Nanobody design against YloU

The target is the putative alkaline shock family protein YloU from Deinococcales, possibly a single domain of it: MAEVDISKDVLLGIASMTLDQITGLEPINPPVKVGEVLSGKRSKGLKVEVSGKEAVFDLTVNVDFGANIVKVCQAAQKAVVENVELMTGMKVRAVNITVHGICVPKTA

The starting nanobody, numbered sequentially along its chain, is: QVQLQESGGGLVQPGGSLRLSCAASGSISSLLAVGWYRQPPGKQREWVATIFYNGHTRYADSVKGRFAISRDNAKNTVYLQMNDLKPEDTAVYYCNALRRSDKSWGQGTQVTVSS

Predicted structure:
Amino acid sequence: MAEVDISKDVLLGIASMTLDQITGLEPINPPVKVGEVLSGKRSKGLKVEVSGKEAVFDLTVNVDFGANIVKVCQAAQKAVVENVELMTGMKVRAVNITVHGICVPKTA
Amino acid sequence: QVQLQESGGGLVQPGGSLRLSCAASGSISSLLAVGWYRQPPGKQREWVATIFYNGHTRYADSVKGRFAISRDNAKNTVYLQMNDLKPEDTAVYYCNALRRSDKSWGQGTQVTVSS
């Protein structure tokens, strides 16, 4: 792509789809029914700040109980950097992850 | 909003092959990414593969080397070629499409791998 302004919505969309790829990581906003479209807005708890051609992501997630939190979050950080830079050409300066909660496995 | 319809699921023997299709309303060239996910019986949904608008692909480790995702812009369809199927591949398979920040899910197609 030539010189293109990349909206925050596109950046957050890429981040949201990327987080879906990480085993052991859950969104803080549970999905509605599969096949249902409620909102086209960005995922809750995901923010991005853009300065020039650099971006800083602030992502809030839940982590599954028993998952290695550090490895899961590091995998998420690496994947977000790779996909955003690959798809947009922007430089990702940081991906900050806040673990909101730990999802407890179902007993049934 | 993009509407999606999966097809191509069915019953297949271990070692067999299936090709899943994800047909989109409107042009798939406007989509940033299309992903395949699956939900095995009694388990949570898991990611399988993604194809991005620039043609790059990503795969979950459990399917790498056996599955291939591709797209056909003329048919507005994304495919998942599944080879060397195993019983653990049994699941409802869903496609998901991203346009800007909007995500859309299809209704799912059942894949059953049994001897």
């Amino acid at each position: 792509m030539a010189e293109v302004d990349i909206s925050k919505d596109v950046l957050l969309g890429i981040a949201s789809m990327t987080l879906d790829q990480i085993t052991g990581l859950e969104p803080i906003n549970p999905p509605v029914k599969v096949g249902e479209v409620l909102s086209g807005k960005r995922s809750k708890g995901l923010k991005v700040e853009v300065s020039g051609k650099e971006a800083v992501f602030d992502l809030t997630v839940n982590v599954d109980f028993g998952a290695n939190i550090v490895k899961v979050c590091q995998a998420a950080q690496k994947a977000v950097v790779e996909n955003v830079e690959l798809m947009t050409g922007m430089k990702v300066r940081a991906v900050n992850i806040t673990v909101h909660g730990i999802c407890v496995p179902k007993t049934a | 909003q993009v509407q999606l319809q999966e097809s191509g699921g069915g019953l297949v023997q271990p070692g067999g092959s299936l090709r899943l299709s994800c047909a989109a309303s409107g042009s798939i060239s406007s989509l940033l990414a299309v992903g395949w996910y699956r939900q095995p019986p009694g388990k949570q949904r898991e990611w399988v593969a993604t194809i991005f608008y620039n043609g790059h692909t990503r795969y979950a480790d459990s399917v790498k080397g056996r599955f291939a995702i591709s797209r056909d812009n003329a048919k507005n369809t994304v495919y998942l070629q599944m080879n060397d199927l195993k019983p653990e591949d049994t699941a409802v398979y869903y496609c998901n499409a991203l346009r800007r920040s909007d995500k859309s899910w299809g209704q799912g197609t059942q894949v059953t791998v049994s001897s």

All structures and binding outcomes here are computed, and none has been measured.

Mutant 1. R58Y, compared with the starting design as the reference, is predicted to reduce affinity for the target. The binder's R58, in CDR2, hydrogen-bonds to N83 on a target helix, and with tyrosine there the complex cannot be modelled reliably. A rigid aromatic ring probably cannot place a donor where arginine's long, flexible side chain does. R58 stays.

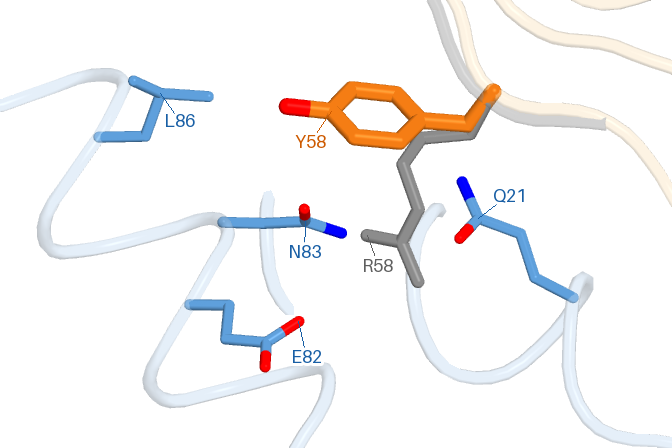
R58Y laid onto the reference pose near target Q21, E82, N83 and L86, with the old side chain gray, the new one orange and target residues blue. Here and below, any dashes link polar atoms that lie close in one sampled model; only those that persist from model to model count as bonds in the text.

Mutant 2. Checked in silico, S104G looks like a downgrade. The binder's S104, in CDR3, only grazes V37 in a target loop, yet the mutant has no dependable binding geometry. So light a contact does not explain the result, although glycine may make CDR3 too flexible here. The mutation is dropped.

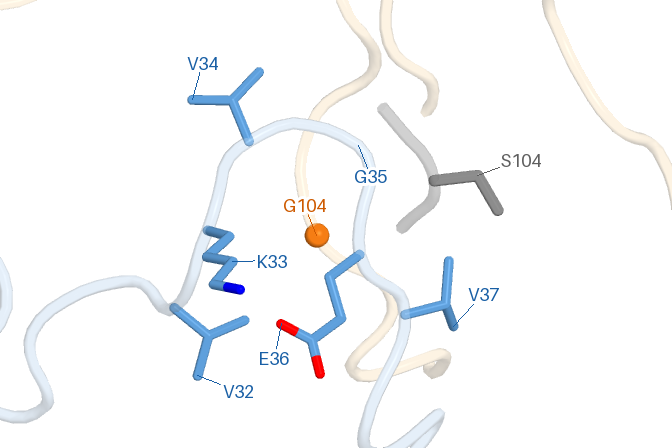
S104G laid onto the reference pose, beside the target stretch from V32 to V37.

Mutant 3. The sequence containing F52L is predicted to bind the target more tightly. In CDR2, phenylalanine rests against target N83 and M87, while leucine keeps M87 and gives up N83. The gain therefore does not come from touching more of the target. A smaller aliphatic side chain may simply fit the methionine better than a flat ring does. This mutant becomes the reference.

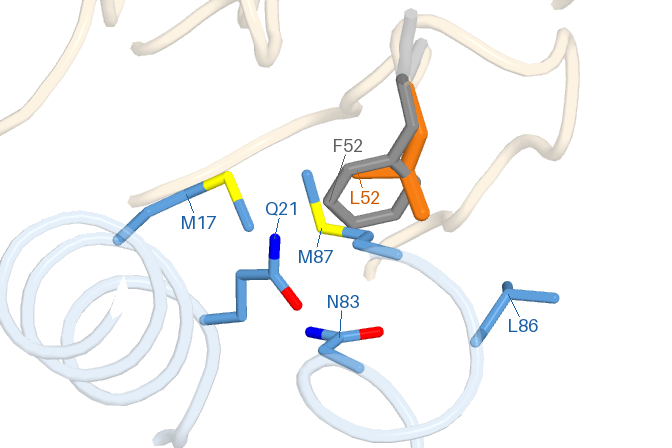
F52L with target M17, Q21, N83, L86 and M87.

Mutant 4. H56N, compared with the F52L reference, is predicted to reduce affinity sharply. The binder's H56, also in CDR2, lies against target L86, and the asparagine mutant finds no convincing placement on the target. Histidine can offer leucine the face of its ring, whereas a small polar amide is probably a poor partner for a hydrocarbon side chain. H56 is kept.

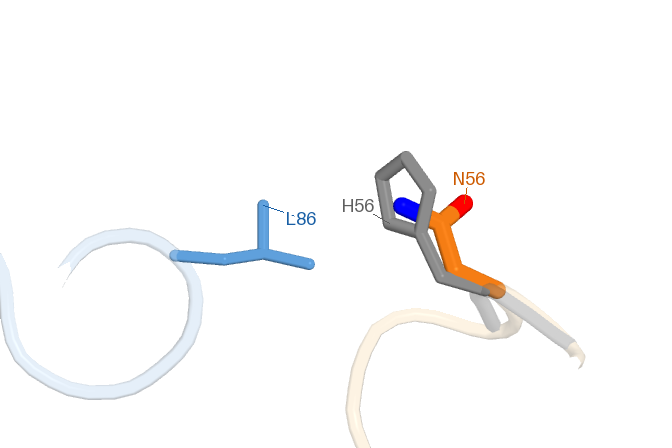
H56N laid onto the reference pose, next to target L86.

Mutant 5. In silico, T50L looks like a major downgrade. In the reference, the binder's T50 in CDR2 hydrogen-bonds to target Q21, and with leucine the binding mode becomes uncertain. Leucine has no hydroxyl and is bulkier, so it may both leave the glutamine amide unpaired and crowd it. The mutation is discarded.

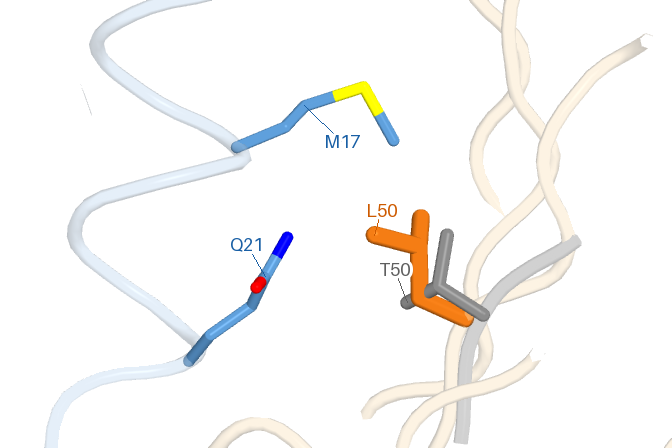
T50L with target M17 and Q21.

Mutant 6. The sequence containing S101K is expected to bind much more loosely. The binder's S101, in CDR3, sits against target D9. Lysine might seem a natural partner for that aspartate, but no trustworthy complex emerges. The long, charged side chain may not fit here, or may be repelled by the target loop that carries K41 and R42. The reference is unchanged.

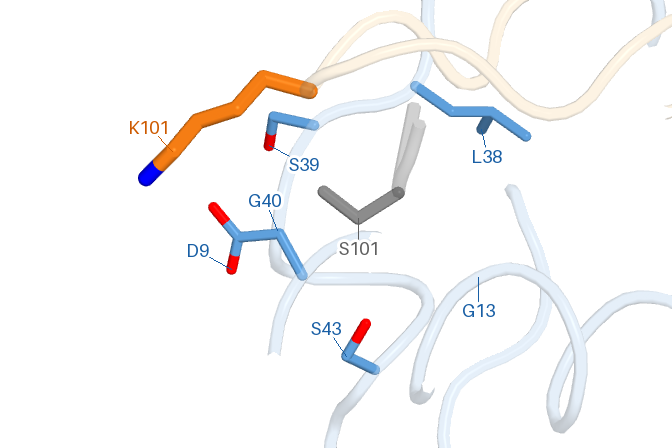
S101K laid onto the reference pose, among target D9, G13, L38, S39, G40 and S43.

Mutant 7. H56V, compared with the reference, is predicted to leave affinity about the same. Valine leans on target L86 just as histidine does. Read alongside H56N, this suggests that the position needs some nonpolar surface to cover the leucine, and that the ring and its nitrogens are dispensable. With no clear gain, the mutation is not carried forward.

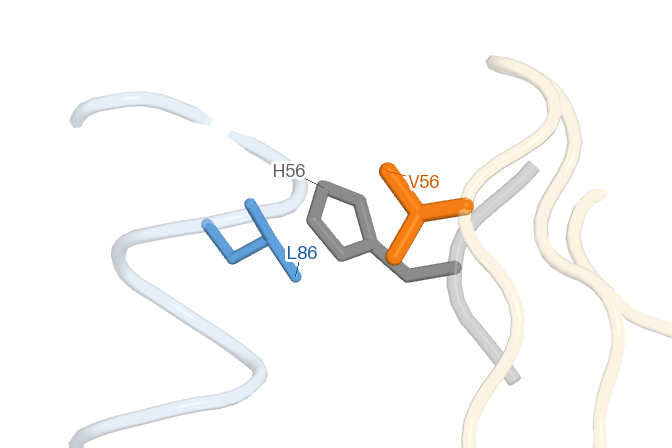
H56V next to target L86.

Mutant 8. Checked computationally, D102L looks like a large step down. The binder's D102, in CDR3, makes only glancing contact with target L38, and the leucine mutant cannot be positioned with confidence. That contact says little about the size of the loss. Aspartate may help shape CDR3, or its charge may suit the basic target loop nearby. D102 stays.

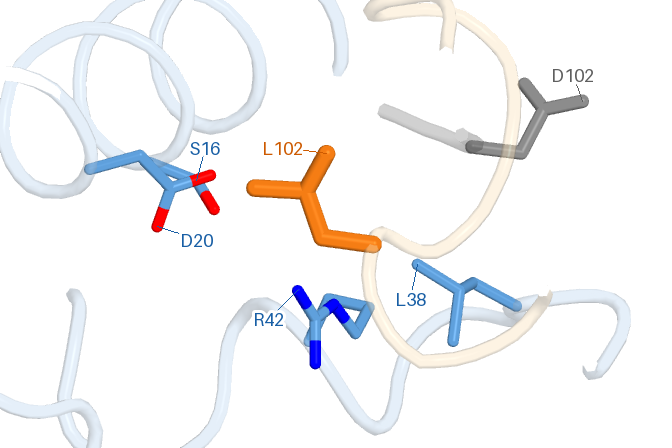
D102L laid onto the reference pose, with target S16, D20, L38 and R42.

Mutant 9. The sequence containing L32I is predicted to bind more loosely. In CDR1, leucine brushes target V10, I14 and M87, while isoleucine settles on V10 alone. In CDR3, the binder's R100 loses its contact with V10 and S101 loses its contact with D9. Branching closer to the backbone may nudge CDR3 away from this helix, so that even a swap between isomers has a cost. L32 is retained.

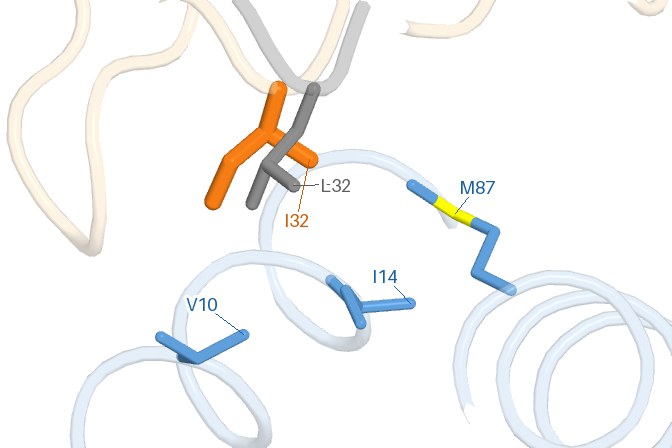
L32I with target V10, I14 and M87.

Mutant 10. L98F, compared with the reference, is predicted to reduce affinity greatly. The binder's L98, in CDR3, nestles against target G13 and M17, and phenylalanine leaves the complex poorly defined. Glycine has no side chain, so it lets a partner come very close to the helix. Leucine seems to fill that shallow space, which an aromatic ring probably overfills. The mutation is dropped.

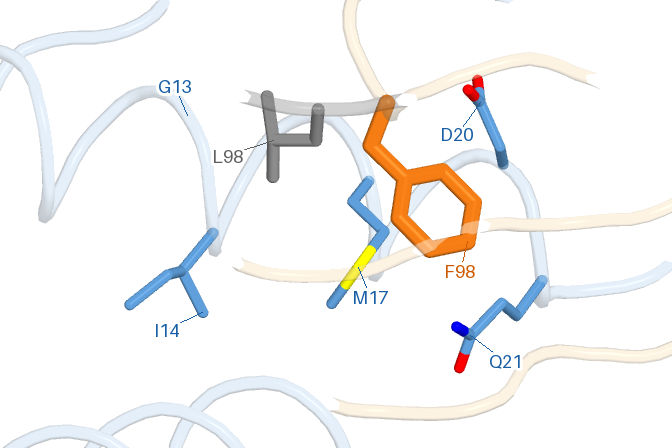
L98F laid onto the reference pose, facing target G13, I14, M17, D20 and Q21.

Mutant 11. Checked together in silico, L32Q and L98V look like a downgrade. In CDR1, glutamine replaces leucine's light contacts with target V10, I14 and M87 by resting on V10 and hydrogen-bonding to its backbone. In CDR3, valine still meets target G13 and M17. Burying an amide may cost more than the new bond repays, or valine may fill its space less well, but the two effects cannot be separated. Neither mutation is kept.

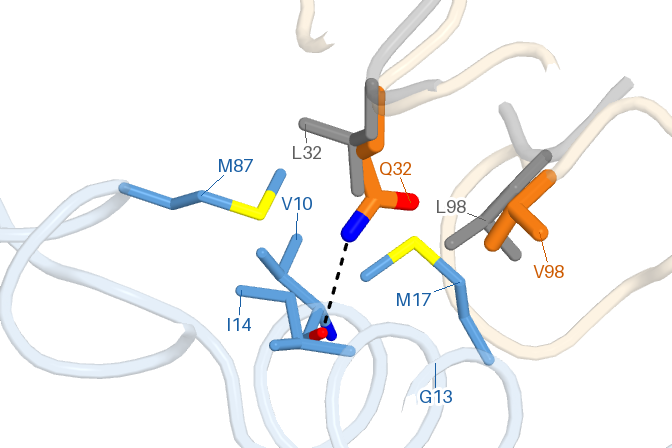
L32Q and L98V with target V10, G13, I14, M17 and M87.

Mutant 12. The sequence containing S101N is modelled as binding more tightly. Where serine touches target D9, asparagine lies against D9, L12 and G13 and hydrogen-bonds to S43 in the target loop. Elsewhere, the binder's Q1 leaves target V37 and its A33 leaves target M17. A compact, neutral amide appears to bridge helix and loop without the length or charge of the lysine in mutant 6. The reference now carries F52L and S101N.

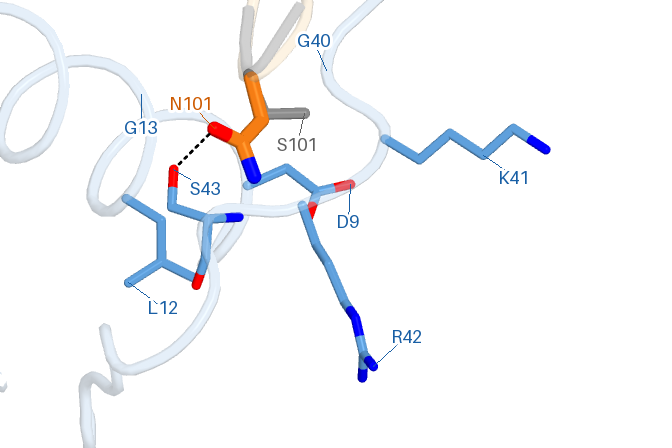
S101N with target D9, L12, G13 and the stretch from G40 to S43.

Mutant 13. H56N, now compared with this updated reference, is again predicted to reduce affinity sharply. The binder's histidine still lies on target L86, and asparagine again yields no reliable complex. Seeing the same result in both backgrounds supports the idea that L86 needs nonpolar cover, which the change in CDR3 does not make up for. H56 stays.

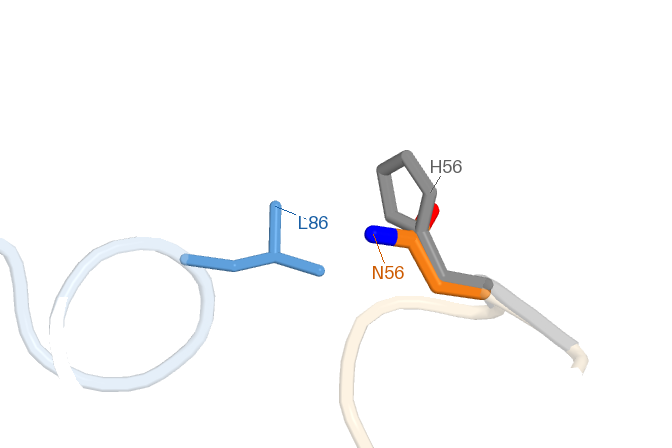
H56N laid onto the reference pose, beside target L86.

Mutant 14. In silico, K103Q looks like a severe downgrade. The binder's K103, in CDR3, contacts and hydrogen-bonds to target S16 and forms a salt bridge with target D20. With glutamine, no credible binding arrangement is found. The neutral amide cannot form that salt bridge and apparently offers nothing to compensate. The mutation is discarded.

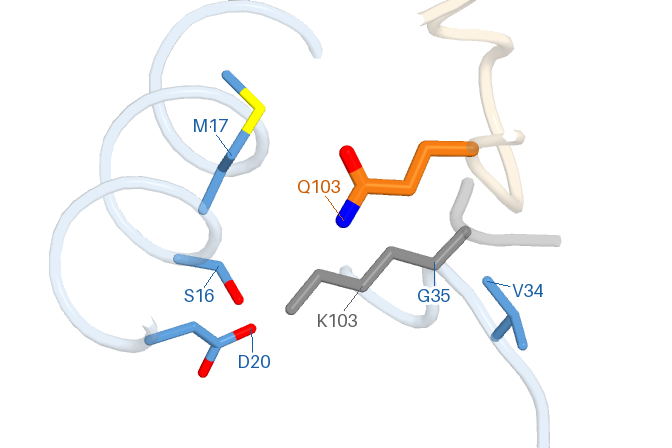
K103Q with target S16, M17, D20, V34 and G35.

Mutant 15. The sequence containing both R100G and K103H is predicted to bind more tightly. In CDR3, R100 rests on target V10, whereas glycine only skims D9, V10 and G13. H103 gives up lysine's salt bridge to target D20 but keeps the hydrogen bond to S16, lies against M17 and R42, and makes a backbone-to-backbone hydrogen bond with G40. The binder's N101 gains a backbone-to-backbone bond with target D9 and a contact with K41, and its D102 forms a salt bridge with K41. CDR3 seems to settle more closely between helix and loop, making the D20 salt bridge dispensable. Neither mutation can be credited alone, and both enter the reference.

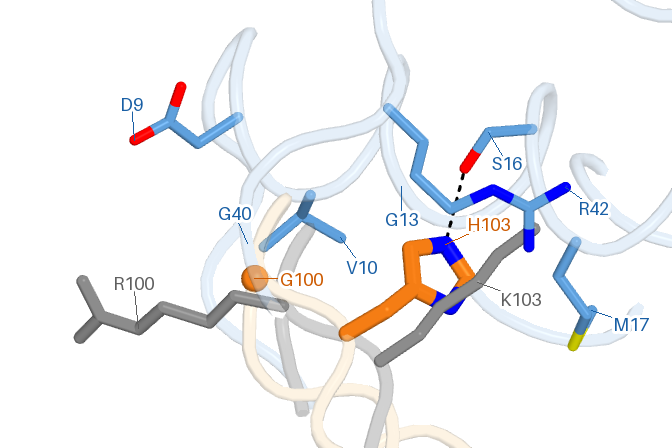
R100G and K103H with target D9, V10, G13, S16, M17, G40 and R42.

Mutant 16. R58Q, compared with that reference, is predicted to reduce affinity greatly. The hydrogen bond from the binder's R58 to target N83 disappears, and the nanobody adopts a different pose, with Q58 bonding to the backbone of target D5 and touching I6. Since tyrosine also fares worse here, arginine's reach or charge probably helps fix the binder's orientation. R58 is retained.

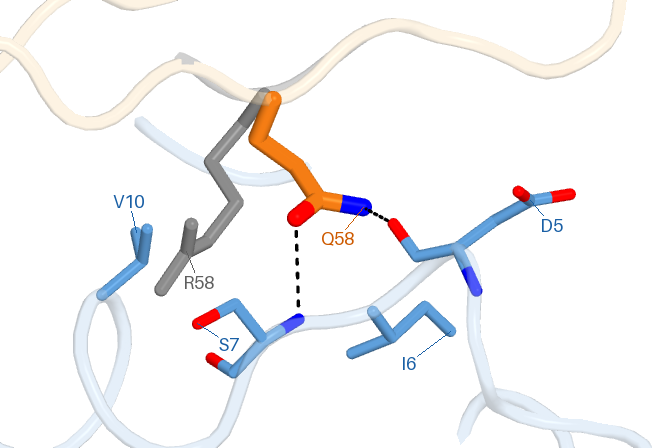
R58Q, with the reference binder laid onto the mutant's pose, near target D5, I6, S7 and V10.

Mutant 17. Checked in silico, N54P looks like a major downgrade. The binder's N54, in CDR2, only just reaches target L86, and proline makes no lasting contact with the target. The pose shifts, the binder's Y53 loses both its packing and its hydrogen bond at target M87, and framework Y37 loses its hydrogen bond to target D20. Proline's constrained backbone probably distorts the CDR2 turn that positions Y53. The mutation is dropped.

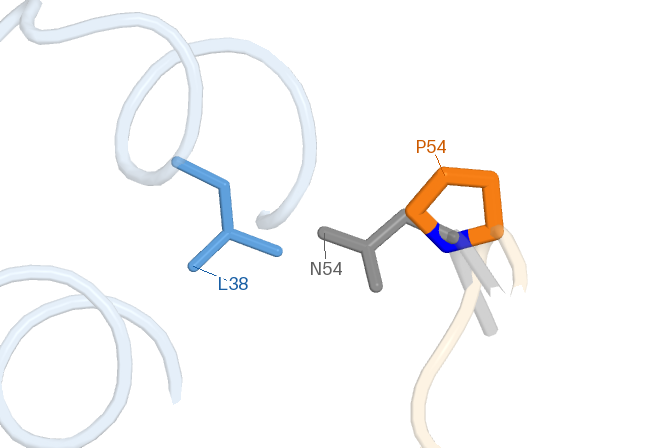
N54P, with the reference binder laid onto the mutant's pose, and target L38.

The best design overall is mutant 15, which carries F52L, R100G, S101N and K103H. It has a confidently modelled interface and is predicted to bind far better than the starting nanobody. Its sequence is: QVQLQESGGGLVQPGGSLRLSCAASGSISSLLAVGWYRQPPGKQREWVATILYNGHTRYADSVKGRFAISRDNAKNTVYLQMNDLKPEDTAVYYCNALRGNDHSWGQGTQVTVSS

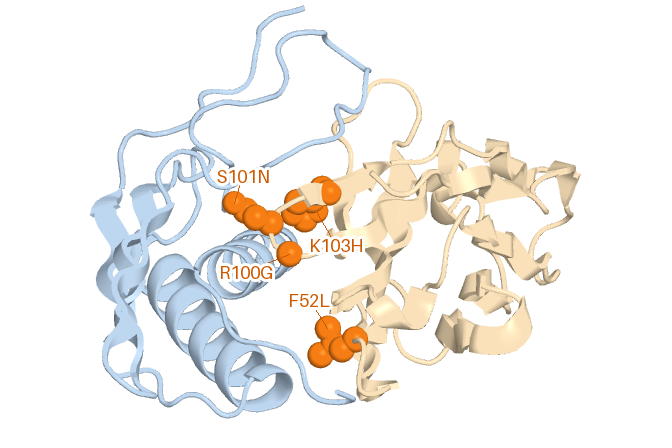
The whole final complex, with the target pale blue, the binder pale orange and the side chains that differ from the start as orange spheres.

On the target's helices, the predictions favor nonpolar side chains of moderate size. Leucine suits binder position 32 against V10, position 52 against M17 and M87, and position 98 against G13 and M17. Position 56 needs to cover target L86, which histidine or valine can do. Around these, the favored design keeps the binder's Y53 bonded to the backbone of M87, R58 bonded to N83, and framework Y37 and W47 against D20 and Q21. The small, hydroxyl-bearing T50 is also preferred to leucine.

Between the target's D9 to M17 helix and its V37 to S43 loop, the predictions favor a compact, polar CDR3. That means asparagine at binder position 101 against D9, L12 and K41, aspartate at 102 paired with K41, and histidine at 103 bonding to S16 and G40, tested only together with glycine at 100. The binder's framework W105 adds contact with target V37 and S39.

The predictions argue against aromatic bulk at binder positions 52 and 98, isoleucine at 32, asparagine at 56, tyrosine or glutamine at 58, lysine at 101, leucine at 102 and glutamine at 103. They also disfavor proline at 54 and glycine at 104, where residues that hardly meet the target may still hold the binding loops in shape.